The target is a transglycosylase SLT domain-containing protein from Paeniclostridium sordellii, or possibly one domain of it: MKSIAKEYNLDPYLLAALGHFESRFDDKKYEKNSNNGIFRLSDQSATKLAKELNINNFKPENLIDEKTSLKLGAYYVSKYNDKNLDKTIQEWNVKNGEDDKFDRREYAHKYYLPKIEQNIKIFKILYPELSM

The starting binder is an antibody Fv, numbered sequentially along each chain: VH: EVQLLESGGGLVQPGGSLRLSCAASGFTLSRYQMTWVRQAPGKGLEWVSSIIDLLSTTYYADSVKGRFTISRDNSKNTLYLQMNSLRAEDTAVYYCAKALEPNSPYFDFDLWGRGTLVTVSS VL: DIQMTQSPSSLSASVGDRVTITCRASQSTLKNLNWYQQKPGKAPKLLIYARKKLQSGVPSRFSGSGSGTDFTLTISSLQPEDFATYYCQQEFENALTFGQGTKLEIK

Modelled complex:
């Protein structure tokens, strides 16, 4: 995880916090019609991201591969990690949602973001050596 | 042998004070979110207080704010609930519980103690 | 603040039945809804966490699902040991809320 964060010029604590919140790092099982991998990407989002990265022969089942999942998630976060974490988290929840009937922007702002911030604080206490 | 053991319950008069203890064995208490949950006789579960030790943060239900204090003593691997200004409606079995995953902000509790009864009555 | 409403409040079913208990939240954490089982005189036991993840040692006949504010606990083939009260629970803004409970009785 740490080398991927460096490759994409990301805060490694943010990347870890996202992965932990999405999957608790429990990424070993592919489920059809569901979000998969460390970052729980939809098949549609993962395929689009893989195309943008020129990953040949990508299949959604490849999301159970830790290296692939990390690369796609880090790339996605890097596209929106410009200036506004709240907006990044909102877009993440809208594009990777399993059910579009739910107000994912409000959920992202009111619950997801605060939990990511708590996770970041915890990881900084436990793994201070990960500072860039 | 991972377990939690509550103690310190008993009969107390309204306005009185009581300190509950929750002794942890088989794991390091300060690495987990810990919570107190109570259950009045014949009623459902009610959250009382939680602590995330790594973040130095404590949380309380509105019904107990200003009266109860959650704390721990890491040298004794023990969680406490100091209960002051007790009322009849505080009568309940008090459980302590440990969050599933160490070092996380989630409130999902996989290990529970047996409970200790607090009775607030004249 | 957060209200959790379970349905039904009580239920009678026979061994082998498929049982569904629902939980409706006034606000949702989407992924962080938990289910507990409590037998008389005992502490609660975690069955399902993170909406659908099965706790270690819990039989596979238990499953969780749901989206938005509506969540379900399903027992695919009811066993005699499953009579208990079931609670849903979530956290919002670091405050915990439990549903009022569903008492499951075996016919």
């Amino acid at each position: 995880m740490k080398s991927i964060a460096k490759e994409y010029n990301l805060d490694p604590y943010l990347l870890a916090a996202l992965g932990h919140f999405e999957s608790r790092f429990d990424d070993k099982k592919y489920e059809k019609n569901s979000n998969n991998g460390i970052f729980r990407l939809s098949d549609q989002s993962a395929t689009k991201l893989a195309k943008e990265l020129n990953i040949n022969n990508f299949k959604p089942e490849n999301l159970i591969d830790e290296k692939t999942s990390l690369k796609l998630g880090a790339y996605y976060v890097s596209k929106y990690n410009d200036k506004n974490l709240d907006k990044t988290i909102q877009e993440w929840n809208v594009k990777n949602g399993e059910d579009d009937k739910f107000d994912r922007r409000e959920y992202a702002h009111k619950y997801y973001l605060p939990k990511i911030e708590q996770n970041i604080k915890i990881f900084k206490i436990l793994y201070p050596e990960l500072s860039m | 042998e991972v377990q939690l053991l509550e103690s310190g319950g008993g009969l107390v008069q309204p306005g009185g004070s009581l300190r509950l203890s929750c002794a942890a064995s088989g794991f390091t208490l300060s690495r987990y979110q810990m919570t107190w949950v109570r259950q009045a006789p014949g009623k459902g579960l009610e959250w009382v207080s939680s602590i995330i030790d790594l973040l130095s943060t404590t949380y309380y239900a509105d019904s107990v704010k200003g009266r109860f204090t959650i704390s721990r003593d890491n040298s004794k691997n023990t969680l406490y609930l100091q209960m002051n200004s007790l009322r009849a409606e505080d009568t309940a079995v008090y459980y302590c519980a440990k969050a599933l995953e160490p070092n996380s902000p989630y409130f999902d509790f996989d290990l529970w103690g047996r409970g200790t009864l607090v009775t607030v009555s004249s | 603040d957060i209200q959790m409403t379970q349905s039904p409040s009580s239920l009678s079913a026979s061994v082998g039945d498929r049982v569904t208990i629902t939980c409706r939240a006034s606000q949702s954490t989407l992924k962080n809804l938990n289910w507990y089982q409590q037998k008389p005189g005992k502490a609660p036991k975690l069955l399902i966490y993170a909406r659908k993840k099965l706790q270690s040692g819990v039989p596979s006949r238990f499953s969780g699902s749901g989206s938005g504010t509506d969540f379900t606990l399903t027992i695919s083939s009811l066993q005699p040991e499953d009579f208990a009260t079931y609670y849903c629970q979530q956290e919002f803004e670091n405050a915990l809320t439990f549903g009022q409970g569903t008492k499951l009785e075996i016919k």

The site is mostly helical. The binder's heavy-chain loops meet target His20 and Phe21, the neighbouring loop residue Arg24, and a helical stretch from Lys115 to Leu126. Its light-chain loops cover target Tyr107 and Tyr111 and set positive charges against target Glu22, Asp26 and Glu98. However believable they look, all structures and binding effects here are computed, not measured. Each step is compared with the current lead, initially the starting binder.

Q: Heavy-chain Pro105, in CDR-H3, rests against target Lys115, Gln118, Asn119 and Ile122, with a backbone hydrogen bond to Lys115. If we swap in isoleucine, does the modelled binder hold onto the target any differently?

A: Yes, it is predicted to hold on better, and this becomes the current lead. Isoleucine still lies against target Lys115, Gln118 and Asn119, but trades Ile122 for Phe21. Heavy-chain Tyr106 gains a hydrogen bond to the target's His20 backbone, while light-chain Glu91 and Asn94 lose theirs to target Tyr111 and Lys115, respectively. A branched, nonpolar side chain probably fills the space beside Phe21 better than proline's compact ring.

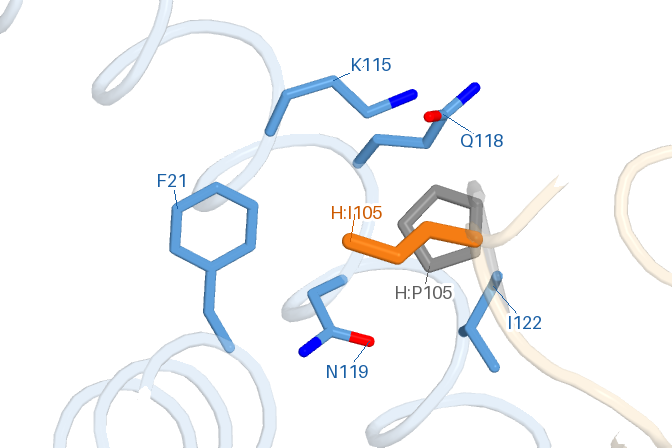
Isoleucine in place of heavy-chain Pro105, with the old side chain gray, the new one orange, and target Phe21, Lys115, Gln118, Asn119 and Ile122 blue. The close-ups each come from a single predicted structure, whose polar contacts are dashed; the discussion ignores those that don't recur across predictions.

Q: Heavy-chain Glu101, also in CDR-H3, lies against target His20 and hydrogen bonds to it. Does lysine in its place compromise predicted binding relative to the current lead?

A: Yes, the model says it does, so glutamate stays. Lysine finds no lasting partner, and heavy-chain Ile105 shifts from target Phe21 to Ile122. Losing the His20 bond is the likely cost, and a positive charge may also be unwelcome near target Arg24.

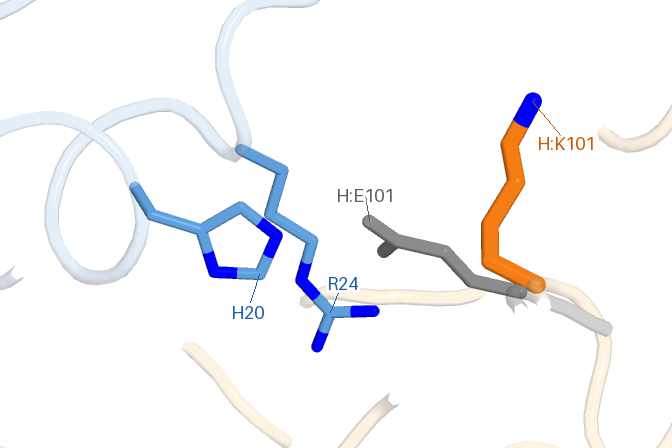
Lysine in place of heavy-chain Glu101, with target His20 and Arg24.

Q: Heavy-chain Ser104, in the same loop, only grazes target His20 and Ile122. Does lysine in its place do anything to computed binding at all?

A: Yes, it greatly weakens predicted binding, and the swap is dropped. The model cannot place this variant reliably, so there are no new contacts to read. One possibility is that serine occupies a space too tight for a long, charged side chain.

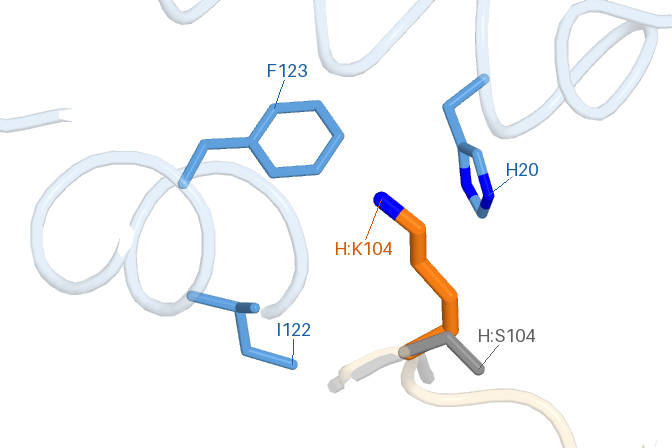
Lysine in place of heavy-chain Ser104, with target His20, Ile122 and Phe123.

Q: Light-chain Tyr49, a framework residue, leans on target Arg24. Please excuse the basic question, but what does leucine in its place do to predicted affinity?

A: It reduces the predicted affinity, so tyrosine is kept. Leucine hardly reaches target Arg24. An aromatic ring offers a broad face for arginine's flat, charged end, which a shorter aliphatic side chain probably cannot replace.

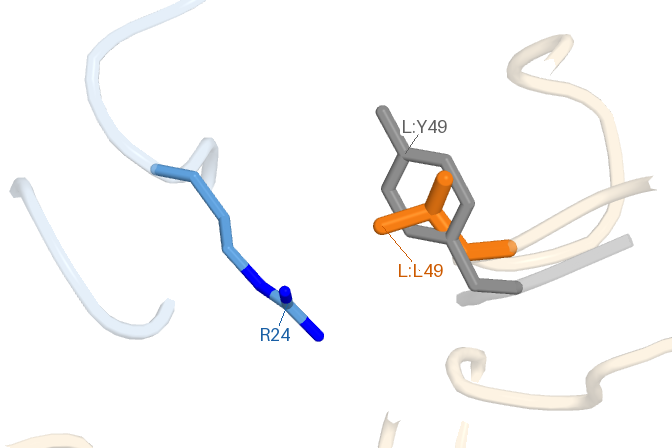
Leucine in place of light-chain Tyr49, with target Arg24.

Q: Light-chain Glu91, in CDR-L3, forms a salt bridge with target Lys115. If we swap in tyrosine, does the modelled grip change?

A: Yes, it is predicted to loosen a great deal, and the lead stands. Tyrosine lies against target Lys115 but cannot pair with its charge. Heavy-chain contacts shift too: Ile105 leaves target Phe21, and new polar links form to target His20, Arg24 and Gln118. These apparently do not make up for the lost salt bridge.

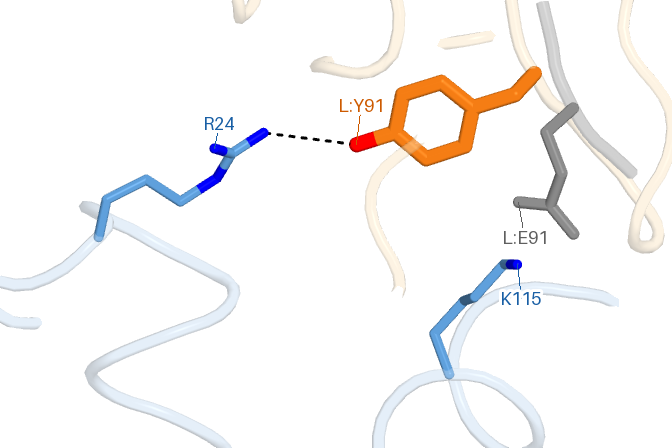
Tyrosine in place of light-chain Glu91, with target Arg24 and Lys115.

Q: Light-chain Lys31, in CDR-L1, pairs with the charge of target Glu22. Does arginine in its place compromise predicted binding?

A: No, it roughly matches the current lead in the model, and lysine stays. Arginine keeps the salt bridge to target Glu22 and adds one to Glu98, but also comes close to the target's positive Arg40, as do light-chain Arg51 and Lys52. The added attraction and repulsion may cancel.

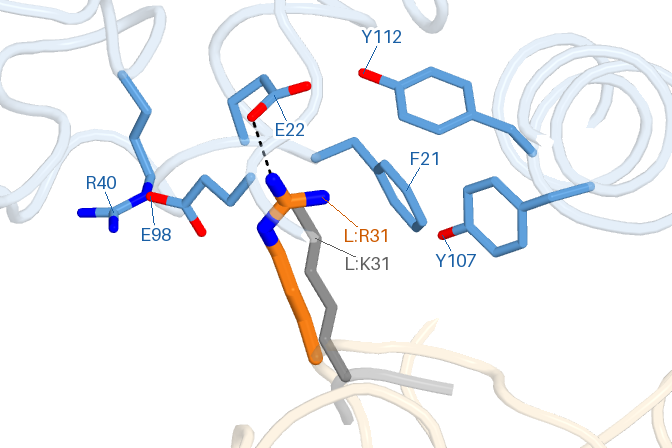
Arginine in place of light-chain Lys31, with target residues including Glu22, Arg40 and Glu98.

Q: Back at heavy-chain Glu101, the hydrogen-bond partner of target His20, does valine in its place do anything to computed binding?

A: Yes, it weakens predicted binding and is not kept. Valine makes no stable contact, and light-chain Lys53 loses its salt bridge to target Asp26. Since both a neutral and a positive replacement fall short, the loss of glutamate's bond to His20 looks like the shared cause.

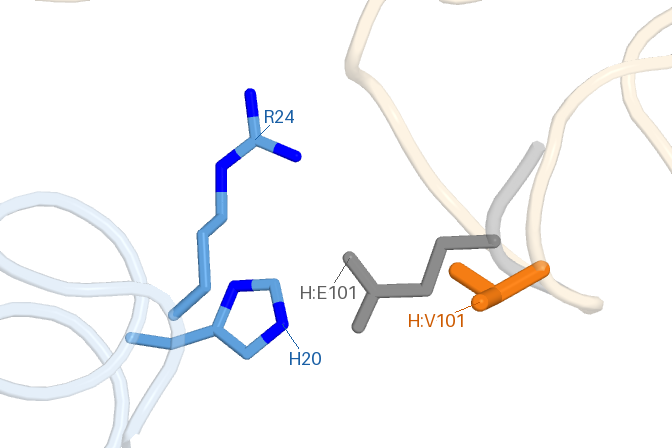
Valine in place of heavy-chain Glu101, with target His20 and Arg24.

Q: Heavy-chain Ser104 brushes target His20 and Ile122, and light-chain Glu91 pairs with target Lys115. What do threonine in place of Ser104 and arginine in place of Glu91 together do to predicted affinity?

A: They reduce it sharply in the model, and neither is carried forward. No trustworthy arrangement of the complex emerges. Arginine would face target Lys115 with a like charge, and threonine's extra methyl might crowd its loop, but this step cannot apportion the blame.

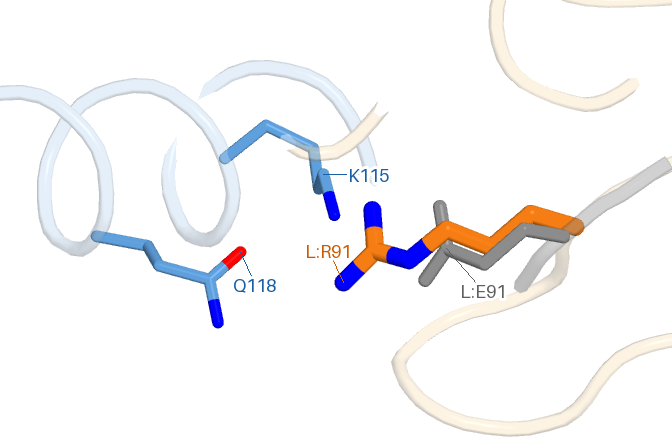
Arginine in place of light-chain Glu91, laid onto the earlier design's pose, with target Lys115 and Gln118.

Q: Heavy-chain Tyr106, in CDR-H3, sits against target His20, Phe21 and Arg24 and hydrogen bonds to the backbone of the first two. If we swap in phenylalanine, does the modelled binder hold on any differently?

A: Yes, it is predicted to hold on better, making this the current lead. The ring keeps the same neighbours without the hydrogen bonds, and light-chain Phe92 gains contact with target Lys110. The ring seems to be what matters here. Burying a hydroxyl means stripping away its water, and those bonds may not have repaid that cost.

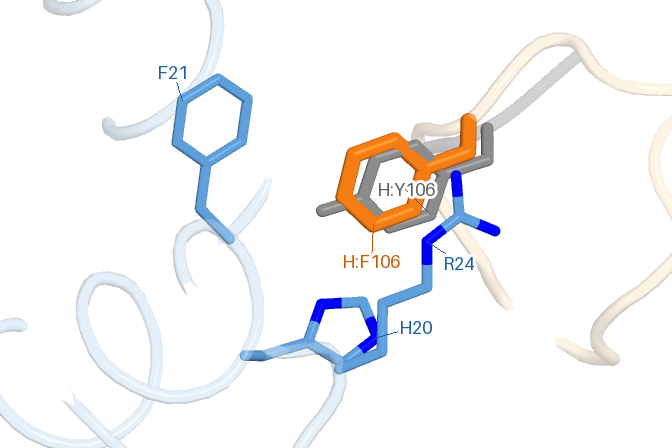
Phenylalanine in place of heavy-chain Tyr106, with target His20, Phe21 and Arg24.

Q: Heavy-chain Phe106 now touches target His20, Phe21 and Arg24. Light-chain Thr29, in CDR-L1, rests on target Tyr111 and makes a backbone hydrogen bond to Tyr107. Does histidine in place of both compromise predicted binding?

A: Yes, the prediction is poorer, and both swaps are dropped. Heavy-chain His106 keeps target Phe21 and Arg24 but loses His20. Light-chain His29 lies against target Tyr107, without the hydrogen bond or the Tyr111 contact, and light-chain Leu30 lets go of target Phe102 and Tyr107. Packing thins under both chains, so either swap could be responsible.

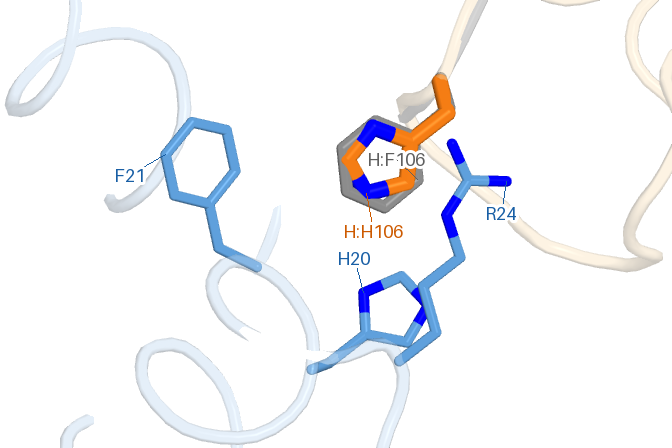
Histidine in place of heavy-chain Phe106, with target His20, Phe21 and Arg24.

Q: Heavy-chain Glu101 bonds to target His20, which heavy-chain Phe106 also touches along with Phe21 and Arg24. Do proline in place of Glu101 and histidine in place of Phe106 do anything to computed binding?

A: Yes, they weaken predicted binding severely, and the lead is unchanged. The model settles on no dependable pose. Both swaps alter partners of target His20, and proline could also distort CDR-H3, but their effects cannot be separated.

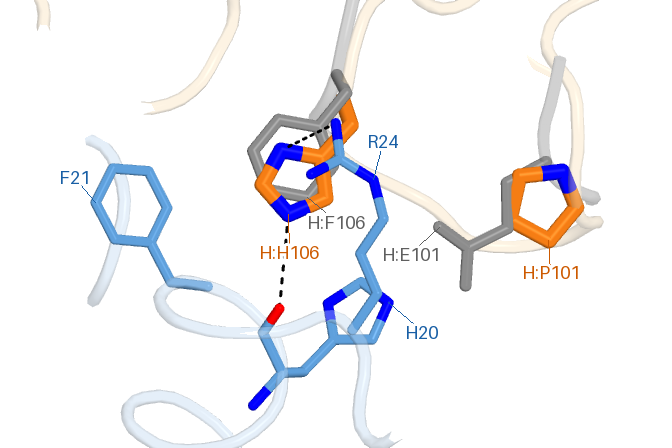
Histidine in place of heavy-chain Phe106 and proline in place of heavy-chain Glu101, with target His20, Phe21 and Arg24.

Q: Heavy-chain Leu55, in CDR-H2, covers target Gln118 and Ile122. Heavy-chain Ile105 meets target Phe21, Lys115, Gln118 and Asn119. What do lysine in place of Leu55 and leucine in place of Ile105 do to predicted affinity?

A: They lower it greatly in the model, so neither is kept. Lysine makes no persistent contact, and neighbouring heavy-chain Leu54 slips off target Leu126. Leucine at 105 keeps most of isoleucine's partners but loses target Gln118 and the backbone bond to Lys115. A charge probably suits the greasy surface around target Ile122 poorly, though neither swap is tested alone.

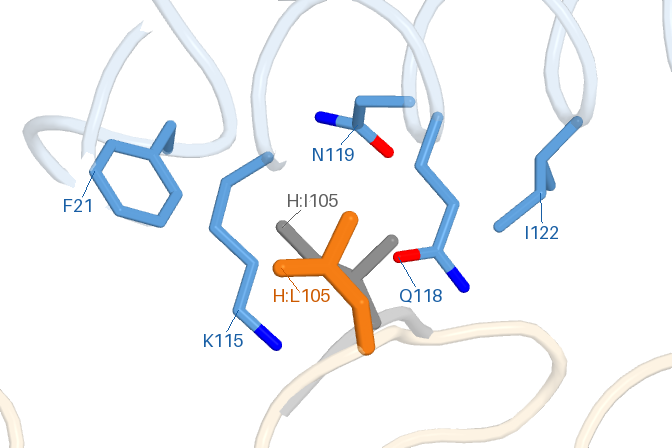
Leucine in place of heavy-chain Ile105, with target Phe21, Lys115, Gln118, Asn119 and Ile122.

Q: Light-chain Phe92, in CDR-L3, lies against target Lys110 and Tyr111. If we swap in tyrosine, does the modelled hold change?

A: Not really; it is predicted to be about as before, and phenylalanine stays. Tyrosine keeps target Tyr111, loses Lys110 and adds no hydrogen bond. The ring's contact with Tyr111, common to both, is probably the useful part.

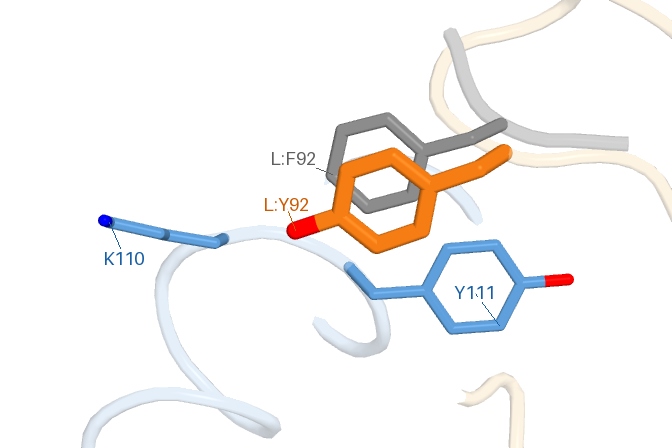
Tyrosine in place of light-chain Phe92, with target Lys110 and Tyr111.

Q: Heavy-chain Ile105 nestles among target Phe21, Lys115, Gln118 and Asn119. Does glutamine in its place compromise predicted binding?

A: Yes, the model rates it below the current lead, which stands. Glutamine hydrogen bonds to the target's Lys115 backbone and still touches Asn119, but loses Phe21 and Gln118. Heavy-chain Leu55 also leaves target Gln118. Despite the polar neighbours, this spot seems to reward nonpolar bulk that reaches Phe21.

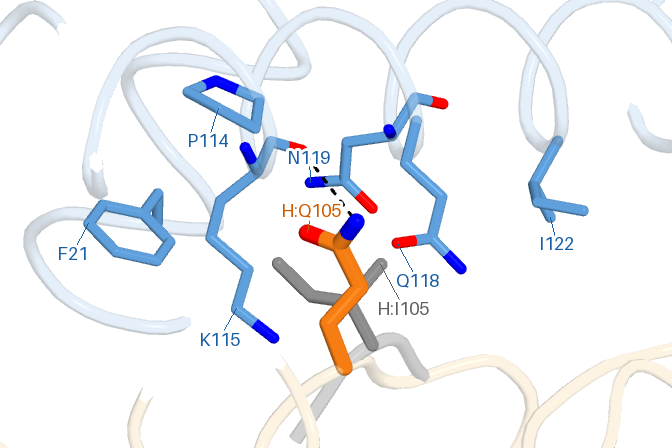
Glutamine in place of heavy-chain Ile105, with target residues including Phe21, Lys115, Gln118 and Asn119.

Q: Heavy-chain Leu54, in CDR-H2, sits on target Ile122, Ile125 and Leu126, while light-chain Glu93, in CDR-L3, has no regular partner. Do isoleucine in place of Leu54 and leucine in place of Glu93 do anything to computed binding?

A: Yes, they strengthen predicted binding, and both enter the current lead. Isoleucine covers the same hydrophobic patch, and leucine now rests on target Pro114. Exchanging an idle charge for a nonpolar contact is a plausible explanation, but a better fit by isoleucine could equally contribute.

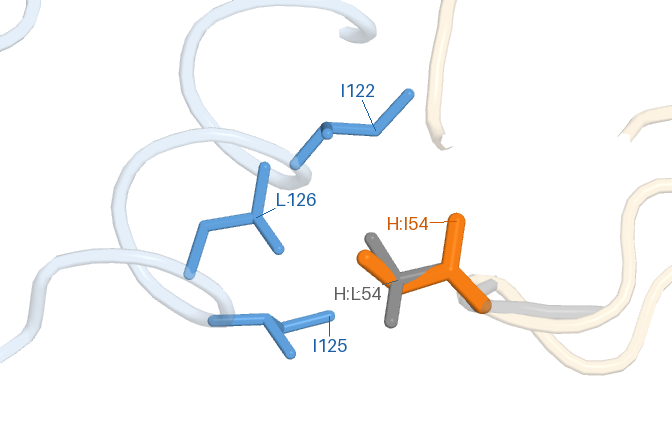
Isoleucine in place of heavy-chain Leu54, with target Ile122, Ile125 and Leu126.

Q: Heavy-chain Tyr59, in CDR-H2, just skims target Gln118. What does tryptophan in its place do to predicted affinity?

A: It leaves the predicted affinity about where it is, and tyrosine is retained. The larger ring also only skims target Gln118, suggesting that this position lies too near the rim for extra bulk to matter.

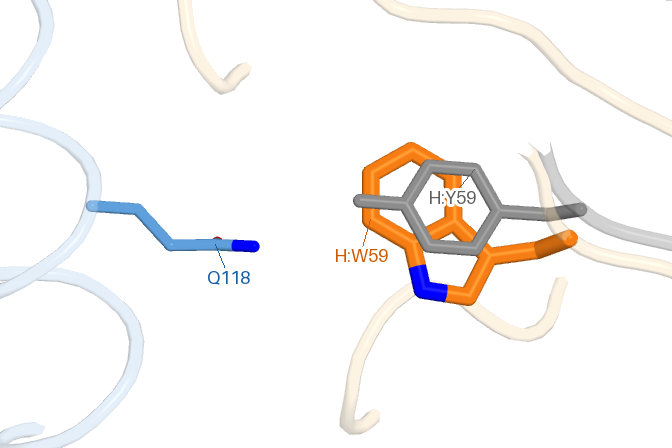
Tryptophan in place of heavy-chain Tyr59, with target Gln118.

The best design overall carries heavy-chain Ile54, Ile105 and Phe106 and light-chain Leu93. It is predicted to bind far better than the starting binder, with moderate confidence in the modelled interface.

Its sequence is: VH: EVQLLESGGGLVQPGGSLRLSCAASGFTLSRYQMTWVRQAPGKGLEWVSSIIDILSTTYYADSVKGRFTISRDNSKNTLYLQMNSLRAEDTAVYYCAKALEPNSIFFDFDLWGRGTLVTVSS VL: DIQMTQSPSSLSASVGDRVTITCRASQSTLKNLNWYQQKPGKAPKLLIYARKKLQSGVPSRFSGSGSGTDFTLTISSLQPEDFATYYCQQEFLNALTFGQGTKLEIK

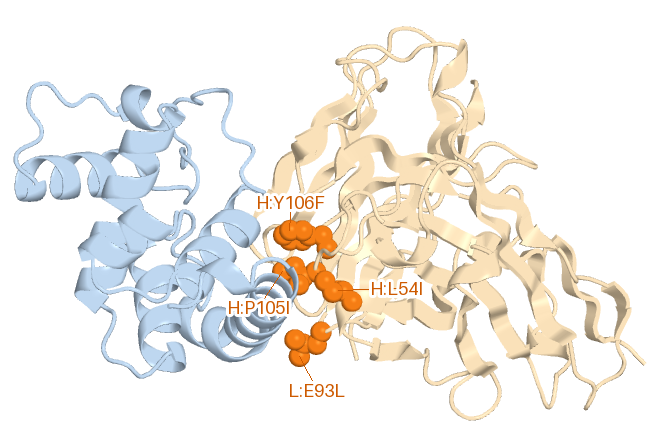
The whole final complex, with the target pale blue, the binder pale orange and the side chains that differ from the start as orange spheres.

What the predictions favor for this target is nonpolar packing supported by well-placed charges. In the heavy chain, that means isoleucine at 105 and phenylalanine at 106 against target Phe21, and aliphatic residues at 54 and 55 over target Ile122 and its neighbours. Heavy-chain Glu101 should keep its bond to target His20, and position 104 is safest left as serine.

In the light chain, the predictions favor glutamate at 91 for target Lys115 and tyrosine at 49 for target Arg24. Either lysine or arginine serves at 31 opposite target Glu22, and either phenylalanine or tyrosine at 92 on target Tyr111. Leucine at 93 on target Pro114 belongs to the best design, although its separate worth is unknown.

The changes to avoid, by these predictions, are removing either glutamate, shrinking light-chain Tyr49, and putting lysine at heavy-chain 104 or glutamine at 105. Histidine at heavy-chain 106 or light-chain 29 and lysine at heavy-chain 55 are suspect too, but appear only alongside other swaps.